Antibody mutations against a HicA family toxin

Target, a type II toxin-antitoxin HicA family toxin from Acidimicrobiaceae bacterium: MVRPVSEFPALKANKVLRMLHRIGYRSVRQSGSHVRLEAEGRKPIVFSTHAGQEVPPRHLRDMLVEKAGLSDQEIDALL

Starting antibody Fv: VH: QVQLQESGAEVMKPGASVKISCKATGYTFTKSYMEWMKQRPGGGLEYIGEILPAIGRTYYNEKFKGKATFTADTSSNTAYMQLSSLTSEDSAVYYCARDYDDDQYWGQGTTLTVSS VL: DIELTQSPATLSVTPGDSVSLSCRASQSILYVLHWYQQKSHEPPRLLIKYANELESGIPSRFSGSGSGTDFTLSINSVETEDFGMYFCGQIFQPDITFGGGTKLEIK

The two are predicted to dock like this:
Amino acid sequence: MVRPVSEFPALKANKVLRMLHRIGYRSVRQSGSHVRLEAEGRKPIVFSTHAGQEVPPRHLRDMLVEKAGLSDQEIDALL
Amino acid sequence: QVQLQESGAEVMKPGASVKISCKATGYTFTKSYMEWMKQRPGGGLEYIGEILPAIGRTYYNEKFKGKATFTADTSSNTAYMQLSSLTSEDSAVYYCARDYDDDQYWGQGTTLTVSS
Amino acid sequence: DIELTQSPATLSVTPGDSVSLSCRASQSILYVLHWYQQKSHEPPRLLIKYANELESGIPSRFSGSGSGTDFTLSINSVETEDFGMYFCGQIFQPDITFGGGTKLEIK
């Protein structure tokens, strides 16, 4: 089942960082506030971790579905 | 309100195993991570790892792989940590802590003493 | 692993003094650092999230600053209830690590 963007929340960047750690990502490089994360078997993710910044729903969907390759069940467990 | 009640103090011999429990009330047990920490005499804190009870997903700090094993019983809202092949280096206070978004709540701690 | 070095190891002060506690990371952790307080015979409690966000219920005399590798916890006008251990911890990487702690004690 393909989840539409409207089913994803906006989340604080720090919460997203913690979420990505919990599915196997590690921060491997940073440039300013931008962090590149990598996980075995998943596509790399780059995003900004400014204090107070939110990750918009479209970007969150891209990260979890397109980059991380999570199933709907896995996304439900995380959200 | 959130409450985490850990099992009582243990005195164990080297080579044994011990299972520490952490009973949770006041929140949805299956949807929050349960973290485990170690504090040695002298105050040093170490992160052991965590479990997500809903799906049994675990993460272990590399230093504790083979030493610690996490399980969760969703019918009793209780998380467990088993420590194997105990040595004197395992003597410490062990905390469970619920990690939720904006809040972290710690149990009271379980003191483990490993002595000959 | 990211090492966190806290200094000083012990800080002896009189109530009413203002103090600063240092935490230095071995590599940049951006703003992703927490401060914890631990009083005798109690579990740690969270004071400051993400370098400078005061946890609910924590007195305003506590504040945090810094980013990258250098972080500071400040206490304005120390009160007798503030004596105890203070730890920094980073959650920038999944292998969470803590500093060795600073003991705040009465002079």

Acidic heavy chain (HC) residues meet the target's helical K15, R18 and R22. The light chain (LC) covers helical N14, L17 and H21 and strand residues R26, S27, Q30 and V35. Antibody residues carry HC or LC, unprefixed residues are the target's, and numbering is sequential along each chain. All structures and outcomes are computed, not measured. Each design is made from, and compared with, the best so far, called the reference.

1. Problem: LC V32 rests against L17. Does LC V32Q strengthen, weaken or preserve binding? Solution: It strengthens predicted binding, and this becomes the reference. Glutamine keeps L17 and also reaches N14, whose amide probably suits a longer, polar neighbor.

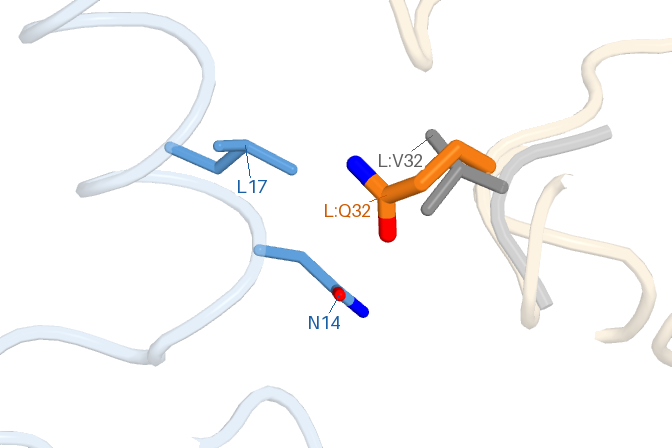
LC V32Q beside N14 and L17, with the old side chain gray, the new one orange and target residues blue. These views use one predicted model apiece and draw its polar contacts as dashes; the text goes by what most predictions agree on, which may be fewer bonds.

2. Problem: HC D102 grazes K15, while LC F92 lies against S27 and V35 and hydrogen-bonds through its backbone to H21 and S27. Does HC D102G + LC F92Y sacrifice binding strength? Solution: No, predicted strength is about the same, and the reference stays. Glycine loses touch with K15, while tyrosine keeps the old contacts, adding L17 and a hydrogen bond to Q30. The effects may be small or may cancel.

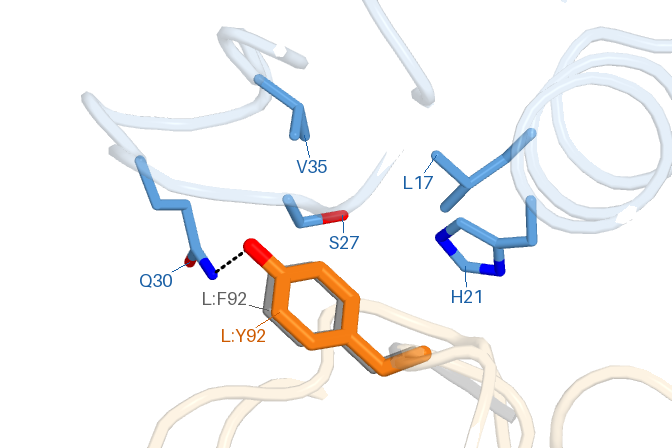
LC F92Y with L17, H21, S27, Q30 and V35.

3. Problem: HC R57 hydrogen-bonds to the R22 and I23 backbone, and LC F92 contacts H21, S27 and V35. How would you rate HC R57A + LC F92L? Solution: Very harmful, by prediction. Alanine has no lasting contact, and leucine keeps only the backbone bond to H21. Losing either arginine's reach or the ring's broad surface could be responsible.

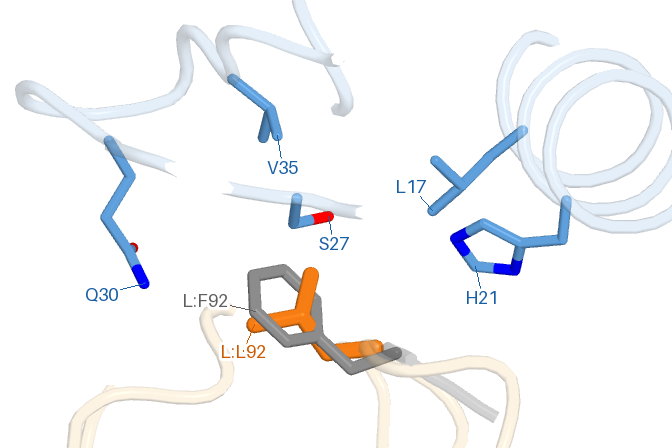
LC F92L with H21, S27 and V35.

4. Problem: HC D101 forms a salt bridge with K15, and LC P94 sits against H21 and R26. How does HC D101S + LC P94F change affinity? Solution: It is predicted to lower it sharply. Serine loses the bridge, while phenylalanine adds R18 and R22. The lost charge, or bulk crowding those arginines, may outweigh the extra contact.

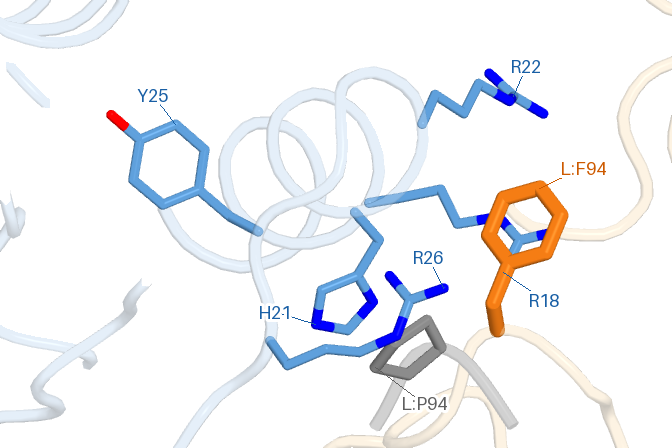
LC P94F with R18, H21, R22 and R26.

5. Problem: LC Y31 leans on loop residue A51. With LC Y31E, does binding go down? Solution: No, modelled binding holds steady, and the reference stays. Glutamate only brushes T49, while HC R57 trades backbone bonds for an E74 salt bridge. The ring seems dispensable, or its loss is compensated.

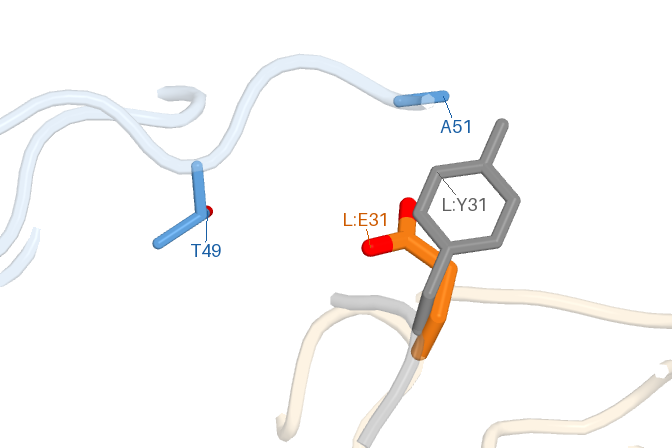
LC Y31E with T49 and A51.

6. Problem: HC Y33 lies against R22, and LC P94 against H21 and R26. Does HC Y33A + LC P94Q weaken or strengthen the association? Solution: It greatly weakens the predicted association. Alanine scarcely reaches R22, glutamine keeps only H21, and salt bridges to K15 and R26 disappear. Removing arginine's aromatic cover may contribute, though neither mutation is isolated.

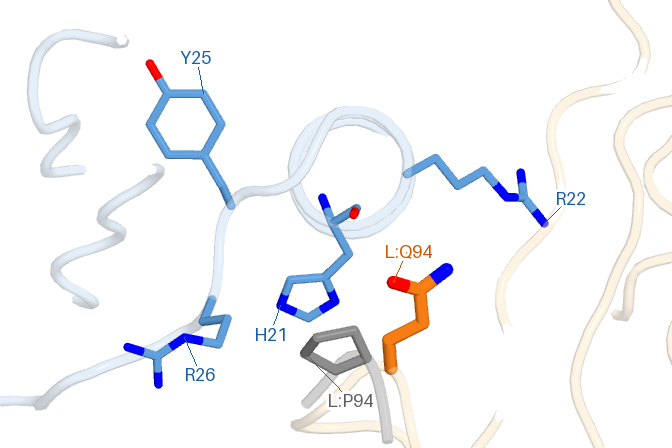
LC P94Q with H21, R22 and R26.

7. Problem: HC D99 pairs with the charge of R22, and LC P94 touches H21 and R26. Does HC D99G + LC P94I strengthen, weaken or preserve binding? Solution: It weakens computed binding. Glycine loses the bridge, isoleucine shifts to R18 and R22, and HC R57 leaves R22 and I23 for E74. The cost may lie in this rearrangement as much as in the lost charge.

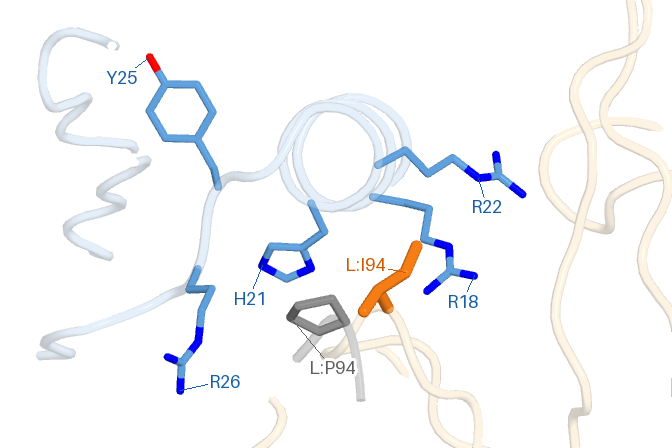
LC P94I with R18, H21, R22 and R26.

8. Problem: HC E50 forms salt bridges with R18 and R22, and LC L30 touches Q30 and T49. Does HC E50W + LC L30E sacrifice binding strength? Solution: Yes, predicted strength falls. Tryptophan touches R22 but cannot balance its charge, and the new glutamate moves to S33. Lost charge pairing or lost leucine packing could explain it.

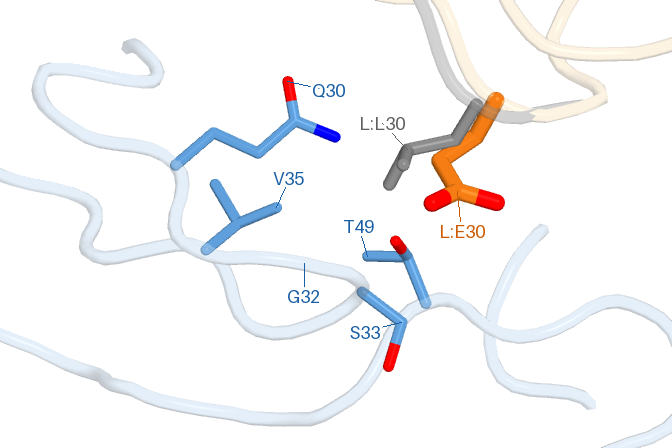
LC L30E with Q30, S33 and T49.

9. Problem: HC E35 also bridges to R18 and R22, and LC L30 meets Q30 and T49. How would you rate HC E35Y + LC L30T? Solution: Very harmful, as modelled. Tyrosine hydrogen-bonds to both arginines, and threonine keeps only Q30. Neutral hydrogen bonds may be poor substitutes for salt bridges, although threonine could share the blame.

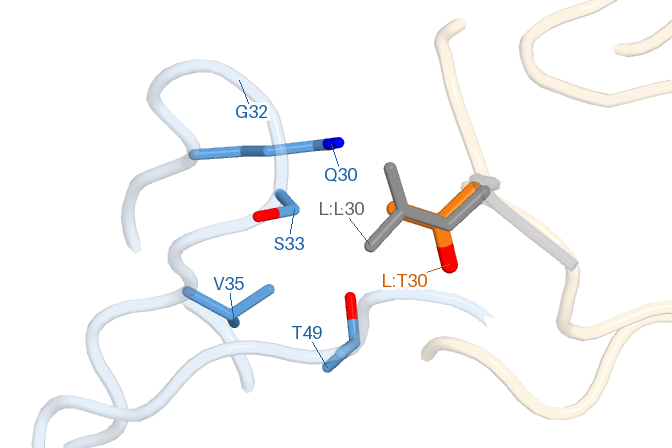
LC L30T with Q30 and T49.

10. Problem: LC L30 rests on Q30 and T49. How does LC L30F change affinity? Solution: It lowers predicted affinity. The ring keeps both partners and adds G32, S33 and V35, so the contacts do not explain the decline. It may fit less comfortably than leucine.

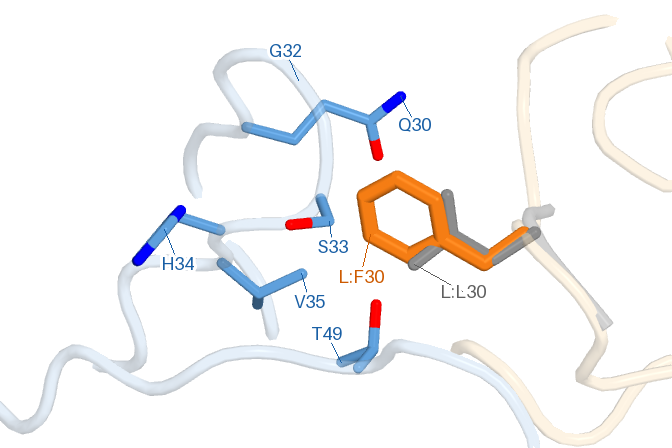
LC L30F with Q30, G32, S33, V35 and T49.

11. Problem: HC Y100 has no consistent contact, and LC P94 touches H21 and R26. With HC Y100H + LC P94Q, does binding go down? Solution: No, predicted binding goes up, and this becomes the reference. Histidine hydrogen-bonds to the A77 backbone, and glutamine to that of R22. HC Y33, HC L52 and HC A54 gain contacts with A77, E74 and Q73, while HC E50 loses R18. This shifted fit probably helps. LC P94Q also appears in design 6, so its accompanying mutation matters.

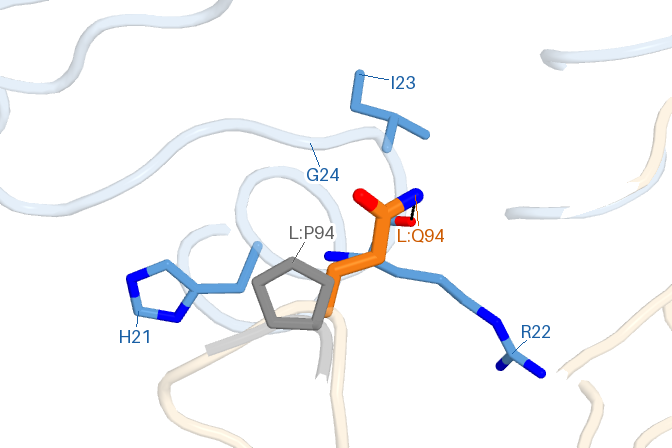
LC P94Q with H21, R22 and I23, the old binder superimposed on the new pose.

12. Problem: LC F92 now contacts H21 and S27. Does LC F92Y weaken or strengthen the association? Solution: Neither, by prediction, so the reference stays. The hydroxyl adds a hydrogen bond to S27, which may merely replace one with water.

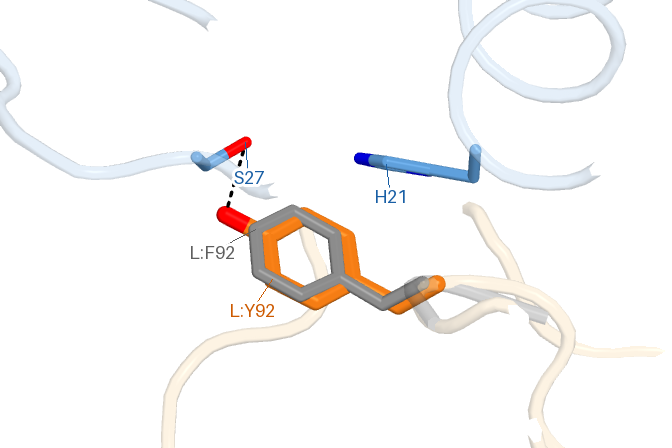
LC F92Y with H21 and S27.

13. Problem: HC S32 grazes A77, and HC D102 grazes K15. Does HC S32T + HC D102F strengthen, weaken or preserve binding? Solution: It greatly weakens predicted binding. Neither new residue holds a contact, and the recently gained packing against Q73, E74 and A77 is lost. Added bulk at either position may dislodge that fit.

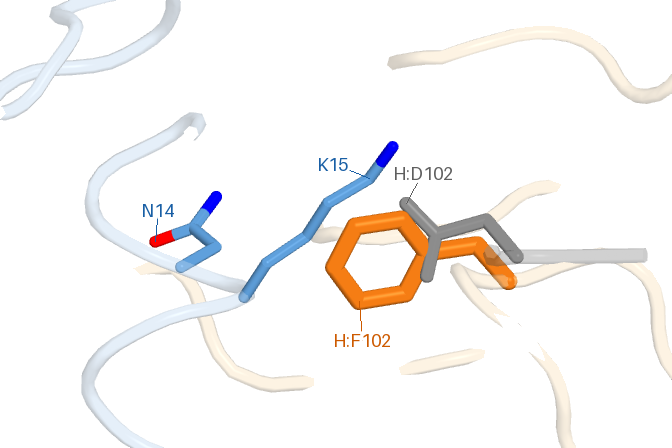
HC D102F with N14 and K15, the old binder superimposed on the new pose.

14. Problem: HC E35 bridges to R22, and LC Y50 covers N14, K15 and R18. Does HC E35W + LC Y50R sacrifice binding strength? Solution: Yes, a great deal, by prediction. Tryptophan only skims R18 and R22, and arginine hardly reaches N14. Removing an acid and adding a base probably suits this positive helix poorly.

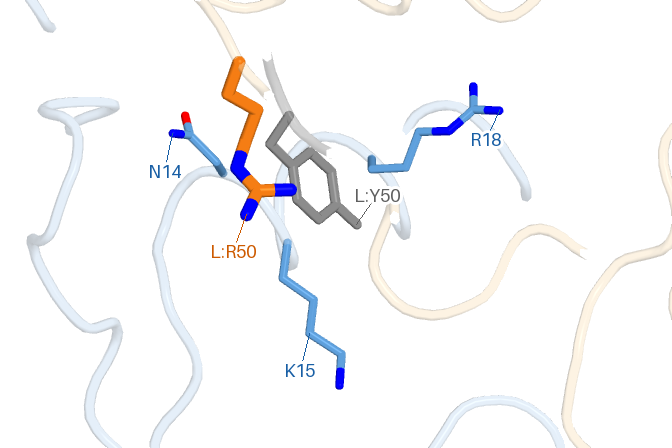
LC Y50R with N14, K15 and R18.

15. Problem: HC S32 lightly touches A77, and HC D101 bridges to K15. How would you rate HC S32G + HC D101L? Solution: Beneficial, as computed, and this becomes the reference. Glycine makes a backbone-to-backbone hydrogen bond with A77. Leucine nestles against K15 and L79, its backbone bonding to K15. Closer approach and nonpolar packing may together repay the lost charge.

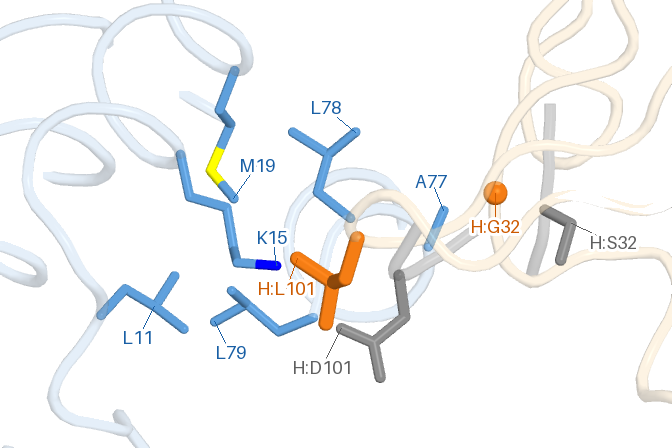
HC S32G + HC D101L with K15, A77, L78 and L79.

16. Problem: LC S28 hydrogen-bonds to Q30. How does LC S28H change affinity? Solution: Predicted affinity is essentially unchanged, and the reference stays. Histidine also bonds to Q30, suggesting either polar side chain serves.

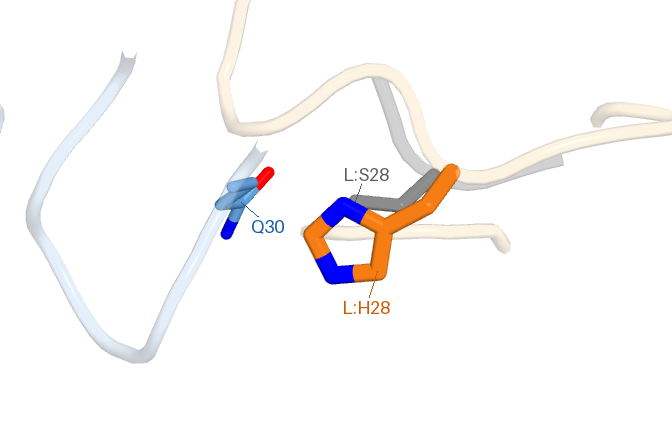
LC S28H with Q30.

17. Problem: HC I55 lies against Q73 and E74, and HC D99 bridges to R22. With HC I55N + HC D99A, does binding go down? Solution: No, modelled binding holds steady, and the reference stays. Both replacements only brush the old partners, while HC D102 gains packing against K15. The contacts do not readily explain this tolerance, though other acids near R22 may suffice.

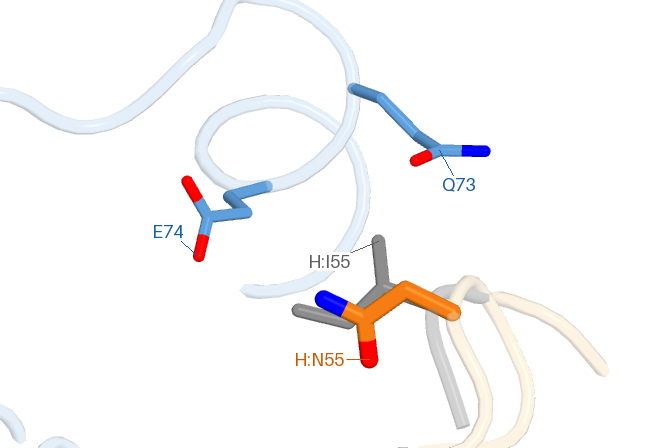
HC I55N with Q73 and E74.

18. Problem: HC D102 now forms a salt bridge with K15. Does HC D102G weaken or strengthen the association? Solution: Neither, by prediction, and the reference stays. The bridge disappears, as do the HC L101 contacts with K15 and L79, suggesting that these interactions are not essential.

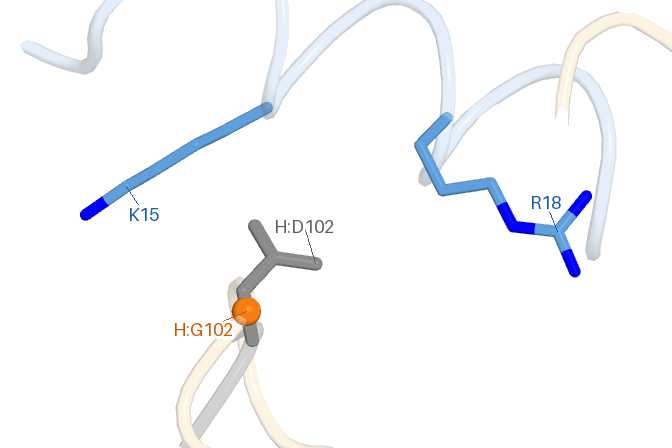
HC D102G with K15 and R18.

The best overall is design 15, predicted to bind far better than the start. It carries HC S32G + HC Y100H + HC D101L + LC V32Q + LC P94Q.

Final antibody: VH: QVQLQESGAEVMKPGASVKISCKATGYTFTKGYMEWMKQRPGGGLEYIGEILPAIGRTYYNEKFKGKATFTADTSSNTAYMQLSSLTSEDSAVYYCARDHLDDQYWGQGTTLTVSS VL: DIELTQSPATLSVTPGDSVSLSCRASQSILYQLHWYQQKSHEPPRLLIKYANELESGIPSRFSGSGSGTDFTLSINSVETEDFGMYFCGQIFQQDITFGGGTKLEIK

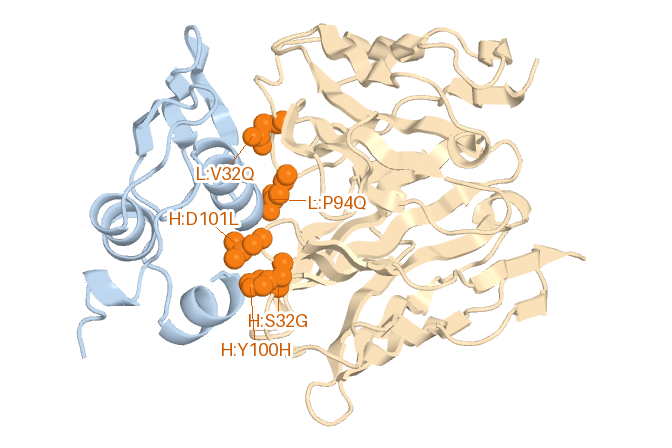
The final complex, with the target pale blue, the binder pale orange and side chains that differ from the start as orange spheres.

The predictions favor acids at HC 35 and HC 50 facing R22, with tyrosines at HC 33 and LC 50 covering the basic helix. They favor glutamine at LC 32 for N14 and L17, the only improvement traced to a single mutation. Along the strands, they favor leucine at LC 30 and phenylalanine or tyrosine at LC 92. Near the target's C-terminus, they favor glycine at HC 32 paired with leucine at HC 101, and histidine at HC 100 paired with glutamine at LC 94, which bonds to R22. HC R57 remains against I23 and E74.

The substitutions tried at LC 28, LC 31 and HC 55 are tolerated, as are HC D99A and HC D102G. The predictions disfavor phenylalanine at LC 30 and, on evidence from paired mutations only, aromatic replacements for HC E35 or HC E50, alanine at HC 33 or HC 57, arginine at LC 50, large nonpolar residues at LC 94, and extra bulk at HC 32 or HC 102.